The target was a NIPSNAP domain-containing protein from Paenibacillus, possibly represented here by a single domain, and the binder was a 68-residue minibinder. All structures and outcomes were computed, so every statement about binding is a prediction from a modelled interface and not a measurement.

The target sequence was: MEIKVFIEYKIISEKRDMFMQLLPDLKQNAAEHGGREYKIYEGTDQPNLIVEEFLLQDIERYQMIKAERLNPDSPFWSKHHEHIAGGADKLHIWAFKALE

The starting binder was: NMTRKEIRLSTKVFLSQLRRVRARGAAAGGGAAAEAEADVEKYIKAYRKQMRKEISDEELDRLMAELQ

Predicted complex (target, then binder):
């Protein structure tokens, strides 16, 4: 059953330009796990609030990407966490199954 | 603990990330290629540390060479 993933965090204002350089990597990482329909957004009511969303084929893929994204020892994701206000503790990840 | 399939997928993703780091350094010119290689060395060391509970350094190095 296909899974919809949401990833939410607020970036540090002073690091916005450097964060924007990571966008291709964020998209490519989702695609490498089989992710489809990747989109990334900034809040209209909250500047620097970022939401990523994409589809994954199953919960196994979701658990892998969640563990990777939250891993403080990951060489790429520890760098991503440095852009997040409050660090990895404020990187929020959820997945949902479609009811229809 | 990770299954063999999970270790293999994780390693393929990691190698793809390294390729992107190298490609960015090559495209940027100047000293950027040397900086990219230093980053790659750091990333491989960190990845070995991360994976030691799942796979030995020797087995990981063989897997990386295979997936190259």
């Amino acid at each position: 059953m296909e899974i919809k993933v949401f990833i939410e965090y607020k970036i540090i204002s002073e690091k916005r330009d450097m964060f924007m350089q990571l966008l291709p990597d964020l998209k490519q990482n989702a695609a490498e796990h089989g992710g489809r329909e990747y989109k990334i957004y900034e809040g209209t009511d909250q500047p620097n609030l970022i939401v990523e969303e994409f589809l994954l084929q199953d919960i196994e893929r979701y658990q892998m990407i969640k563990a990777e994204r939250l891993n403080p020892d990951s060489p790429f994701w520890s760098k991503h966490h440095e852009h997040i206000a409050g660090g990895a503790d404020k990187l929020h990840i959820w997945a949902f199954k479609a009811l229809e | 603990n990770m299954t063999r399939k999970e270790i293999r997928l994780s390693t393929k993703v990691f190698l793809s990330q390294l390729r992107r780091v190298r490609a960015r350094g090559a495209a940027a010119g100047g000293g950027a290629a040397a900086e990219a290689e230093a980053d790659v060395e750091k990333y491989i060391k960190a990845y070995r540390k991360q994976m030691r509970k799942e796979i030995s350094d020797e087995e990981l190095d063989r897997l990386m060479a295979e997936l190259q």

The site was largely helical. It comprised an acid-rich stretch of the target from Gln21 to His33, a patch around Arg61 and Met64, and a loop leading to Pro75 and Phe76. The binder laid its first helix across this surface, with its second helix near the loop. Each step edited the incumbent, the best design so far, and was judged against it.

The first step changed Val13 to Gln and Arg20 to Lys, and the variant was predicted to bind less strongly. Val13 had packed against the target's Glu32 and His33, while Arg20 had formed salt bridges with Asp25 and Glu32. The variant could not be placed reliably, and the loss could not be assigned to either edit.

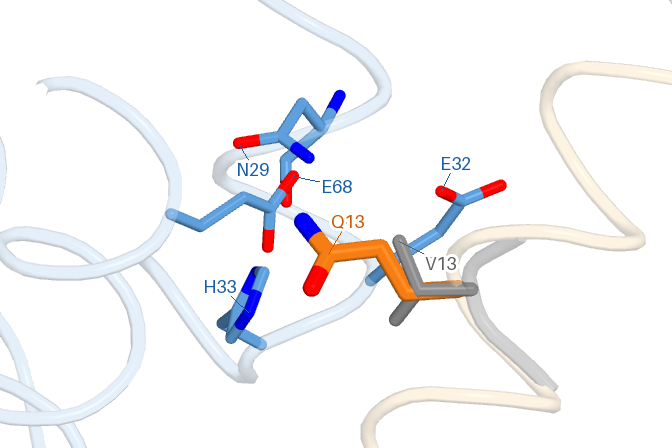
Val13 to Gln, overlaid on the earlier pose, with the old side chain in gray, the new in orange and the target's Asn29, Glu32, His33 and Glu68 in blue. The close-ups each come from a single predicted structure, whose polar contacts are dashed; the discussion ignores those that don't recur across predictions.

Changing Leu18 to Ala likely made the binder neither tighter nor looser. The leucine, on the first helix, had no consistent contact to lose, and the alanine only grazed the target's Phe76.

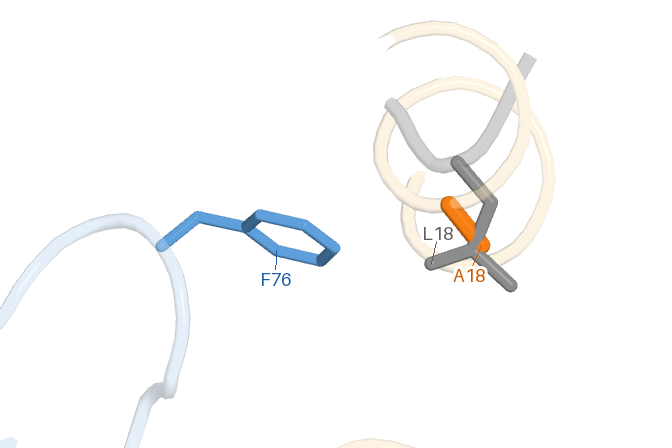
Leu18 to Ala, shown with the target's Phe76.

Val13 to Ala, made alone, was computed to be detrimental. The model no longer settled on a binding mode, which suggested that a methyl group could not replace the branched valine against the target's Glu32 and His33.

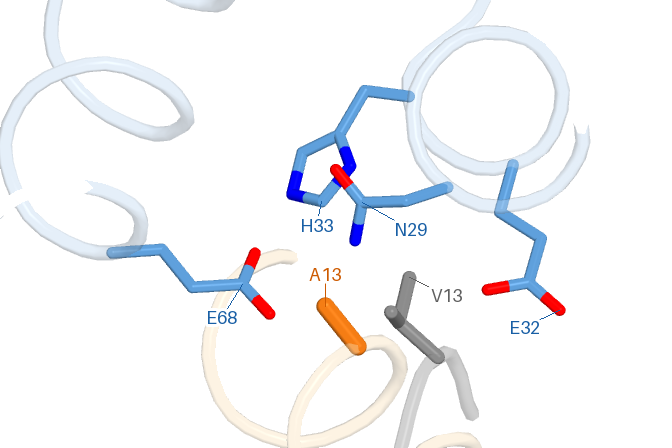
Val13 to Ala, with the target's Asn29, Glu32, His33 and Glu68.

Together, Arg24 to Tyr and Tyr43 to Gly appeared to boost predicted binding greatly. Tyr24 replaced a salt bridge to the target's Asp25 with hydrogen bonds to that residue and the Gln21 backbone, and packed on Leu22 and Asp25. On the second helix, Gly43 gave up the tyrosine's packing on Pro75 and merely brushed the loop. The binder's Gln17 gained a hydrogen bond to Ser74, and its Arg20 gained packing on Asp25 and Phe76. The binder may have seated itself better, though the edits' contributions could not be separated. Both were carried forward.

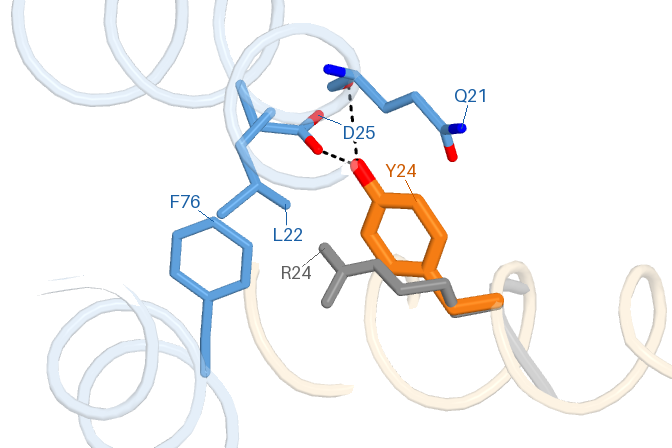
Arg24 to Tyr, with the old binder overlaid on the new pose beside the target's Gln21, Leu22, Asp25 and Phe76.

In the model, Arg20 to Lys, now made alone, left the binder better at binding the target. Lysine kept the packing on the target's Asp25 and Phe76 but exchanged both salt bridges for a hydrogen bond to the Asp25 backbone. The binder's Tyr24 shifted toward Phe76, losing its Gln21 bond and its packing on Asp25. These contacts did not clearly explain the gain, although a slimmer cation may have fitted the acidic surface more easily. The edit was kept.

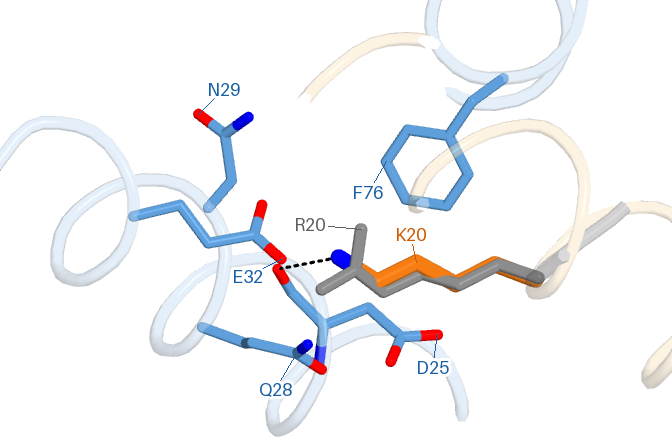
Arg20 to Lys, with the target's Asp25, Gln28, Asn29, Glu32 and Phe76.

The variant combining Lys20 to Glu with Asp39 to Leu was predicted to bind far less strongly, and had no dependable pose. Glu20 would bring a negative charge near the target's Asp25 and Glu32, while Leu39, on the second helix, could not keep the aspartate's salt bridge with Lys79. Either could have been responsible.

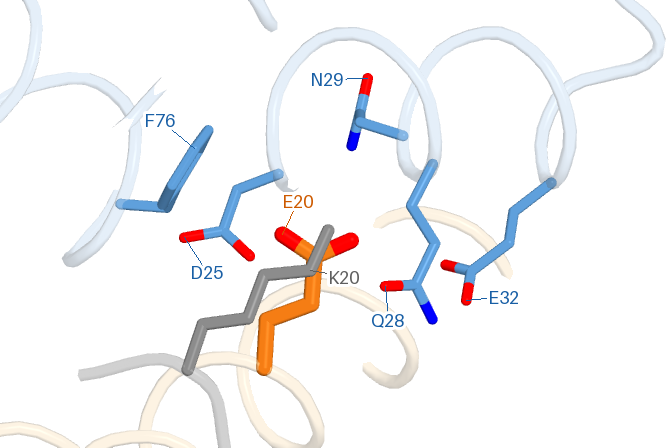
Lys20 to Glu, with the target's Asp25, Gln28, Asn29, Glu32 and Phe76.

Shortening Gln17 to Asn likely made a tighter binder, and this variant became the incumbent. Asparagine still packed on the target's Phe76 but lost the hydrogen bond to Ser74, and the binder's Lys20 lost its bond to the Asp25 backbone. Lost bonds could not account for a gain; perhaps a shorter side chain was simply easier to accommodate.

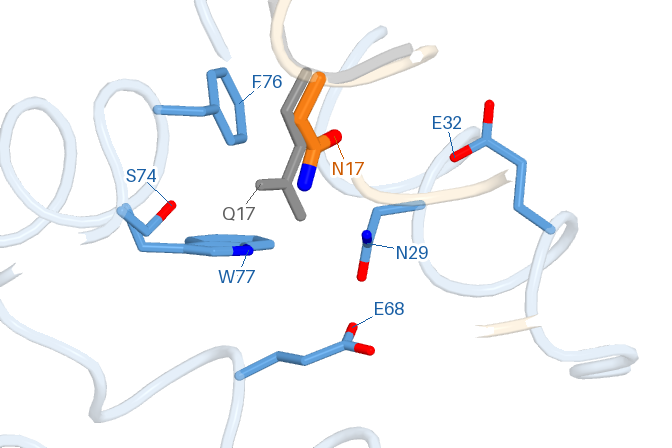
Gln17 to Asn, with the target's Asn29, Glu32, Glu68, Ser74, Phe76 and Trp77.

For Leu9 to Phe, the computed verdict was strongly detrimental. Leucine had packed on the target's Arg61 and Met64, whereas the ring left Arg61 and reached Glu32 and His33. New contacts arose further along the helix, including a hydrogen bond from the binder's Asn17 to Glu68, but its Glu6 lost Met64 and its Gln50 lost a hydrogen bond to Asn71. The larger side chain seemed to have shifted the binder into a poorer fit.

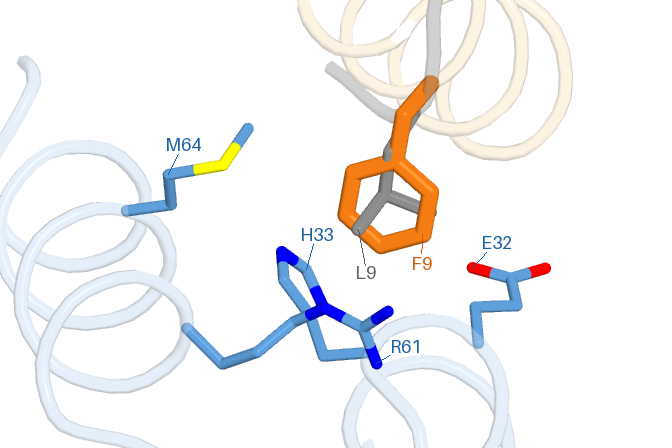
Leu9 to Phe, with the target's Glu32, His33, Arg61 and Met64.

Asn17 to Gly appeared neutral in the prediction, and asparagine stayed. Glycine hardly reached the target's Phe76, while the binder's Leu18 picked up packing on Pro75. The amide at position 17 thus seemed dispensable.

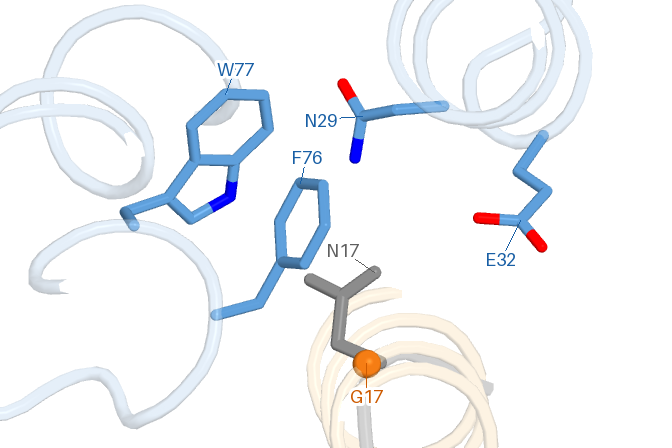
Asn17 to Gly, with the target's Asn29, Glu32, Phe76 and Trp77.

Asn17 to Tyr, paired with Tyr24 to Arg, left the modelled binder much worse at binding, with no trustworthy pose. A ring at position 17 may have crowded the target's Phe76, and the reversion removed the tyrosine that packed on Leu22 and hydrogen-bonded to Asp25. The step did not distinguish these explanations.

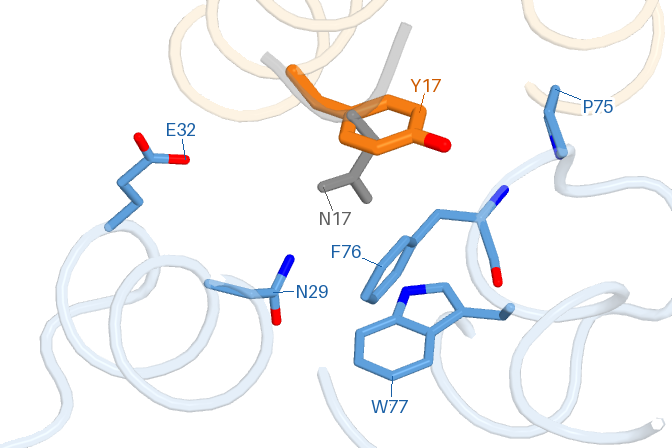
Asn17 to Tyr, with the target's Asn29, Glu32, Pro75, Phe76 and Trp77.

The Lys20 to Ser variant was expected to bind far less strongly. In the incumbent, the lysine packed on the target's Asp25, Gln28 and Phe76 and now formed a salt bridge with Glu32. Serine offered neither that reach nor that charge, and the pose became uncertain. The position appeared to need a long, positive side chain.

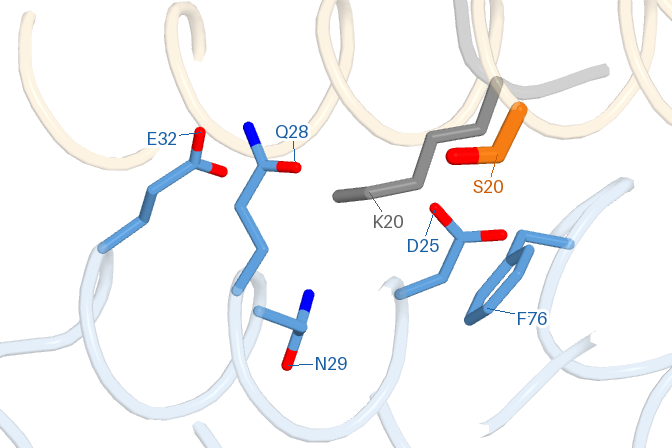
Lys20 to Ser, with the target's Asp25, Gln28, Asn29, Glu32 and Phe76.

Glu6 to Met likely tightened binding in the model, and was carried forward. Near the start of the first helix, glutamate had packed only on the target's Met64, whereas methionine also lay against Glu60 and Arg61. A flexible, nonpolar chain plausibly suited the hydrocarbon portions of these residues, even though the binder's Lys5 now sat near the like-charged Arg61.

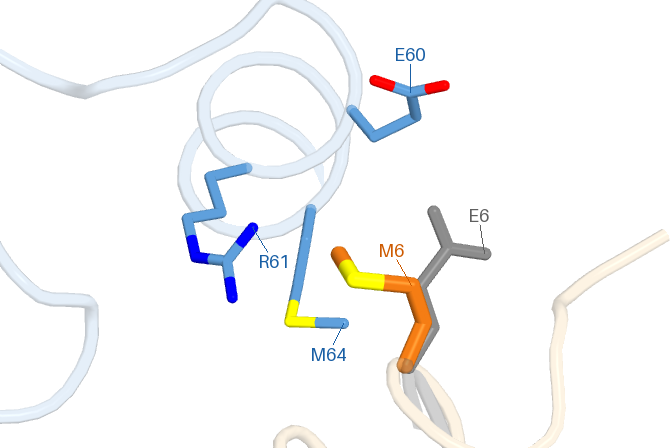
Glu6 to Met, with the target's Glu60, Arg61 and Met64.

Lys5 to Met was computed to be inconsequential. It removed the positive charge near the target's Arg61 and left only a glancing contact, so any repulsion there had probably cost little.

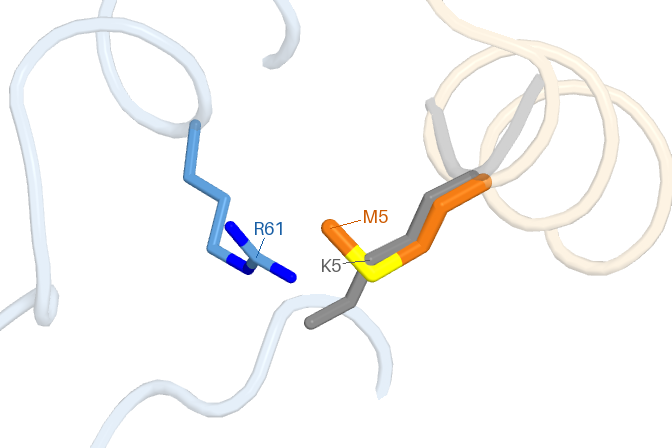
Lys5 to Met, shown with the target's Arg61.

Lys5 to Tyr with Val21 to Phe also appeared neutral for predicted binding, and neither was retained. Tyr5 packed on and hydrogen-bonded to the target's Arg61, while Phe21 kept the valine's contacts with Pro75 and Phe76 and added Lys79. The binder's Asn17 also bonded to Asn29, and its Leu18 packed on Pro75. These extra contacts brought no net advantage.

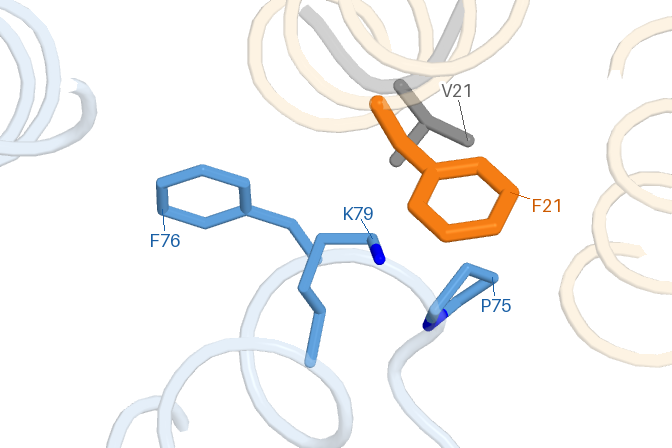
Val21 to Phe, with the target's Pro75, Phe76 and Lys79.

In the model, Val21 to Trp left the binder far worse at binding, and no convincing complex emerged. Since phenylalanine had been tolerated in the paired edit, the larger indole probably exceeded the room beside the target's Pro75 and Phe76.

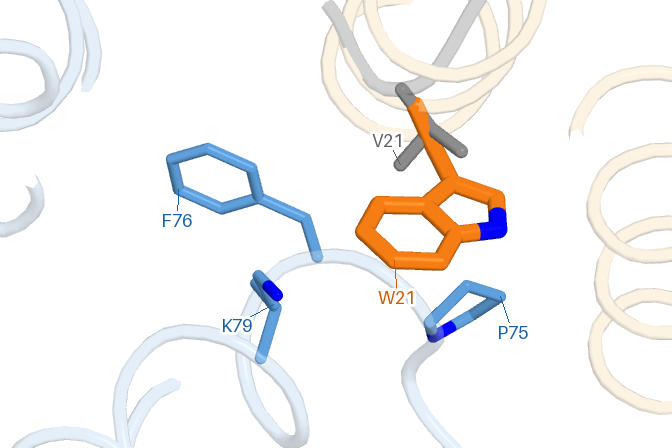
Val21 to Trp, with the target's Pro75, Phe76 and Lys79.

The Gly43 to Leu variant was predicted to bind much less strongly and could not be placed with confidence. Glycine had only skimmed the target's Asp73 and Pro75, and leucine may have obstructed the second helix's approach to that loop. The starting design had accommodated tyrosine here, so any such restriction presumably belonged to the newer arrangement.

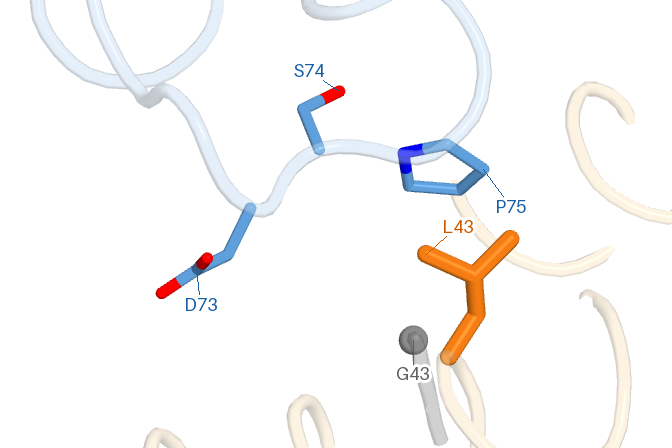
Gly43 to Leu, with the target's Asp73, Ser74 and Pro75.

Ser10 to Asp combined with Val13 to Ala likely made a far looser binder in the model. Asp10 packed on the target's Met64 as serine had, but Ala13 scarcely touched Glu32 and His33. The binder's Met6 lost Arg61 and its Leu9 lost both Arg61 and Met64, although Lys20 regained its bond to the Asp25 backbone. Ala13 had already been unfavorable alone, so the aspartate's share remained unknown.

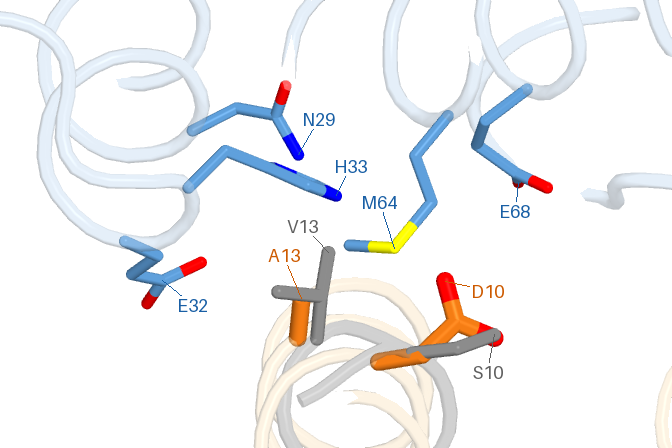
Val13 to Ala and Ser10 to Asp, with the target's Asn29, Glu32, His33, Met64 and Glu68.

Leu18 to Tyr was computed to be strongly detrimental. Leucine had lightly touched the target's Pro75, and tyrosine made no lasting contact. Elsewhere, the binder's Leu9 lost Arg61 and its Gln50 lost the bond to Asn71. As alanine had been tolerated earlier, the added bulk may have disturbed the binder's seating indirectly.

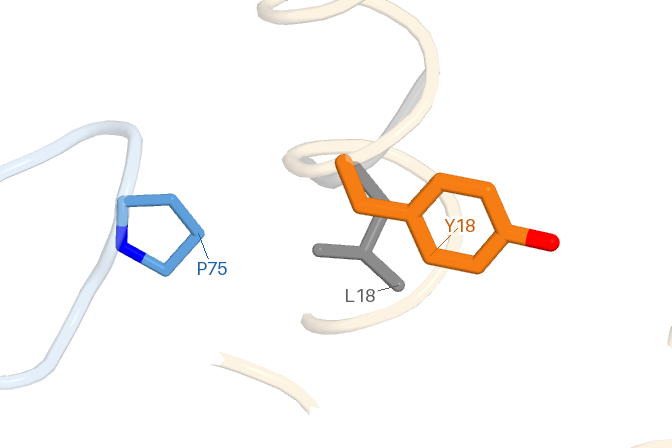
Leu18 to Tyr, shown with the target's Pro75.

The best design overall carried Glu6 to Met, Gln17 to Asn, Arg20 to Lys, Arg24 to Tyr and Tyr43 to Gly. It was predicted to bind far better than the starting design, through a confidently modelled interface.

Its sequence was: NMTRKMIRLSTKVFLSNLRKVRAYGAAAGGGAAAEAEADVEKGIKAYRKQMRKEISDEELDRLMAELQ

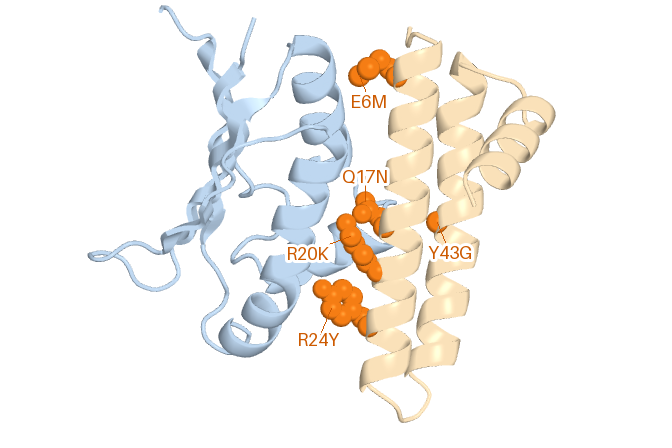
The whole final complex, with the target in pale blue, the binder in pale orange and the side chains that differ from the start as orange spheres.

Taken together, the predictions favored an interface carried by the binder's first helix. At one end, they preferred the aliphatic Met6 and Leu9 against the target's Arg61 and Met64, followed by Val13 against His33. Further along, they favored a short residue at position 17, a long cation at 20 facing Asp25 and Glu32, with lysine ahead of arginine, and a moderately sized hydrophobic residue at 21 on Pro75 and Phe76. Tyr24, meeting Leu22 and Asp25, was favored jointly with Gly43 beside the loop. The best design also kept hydrogen bonds from Ser16 to the target's Glu32 and from Gln50 to Asn71, neither probed directly, while position 5 seemed permissive. The predictions argued against truncating positions 13 or 20, and against added bulk in the form of Phe9, Tyr18, Trp21 or Leu43.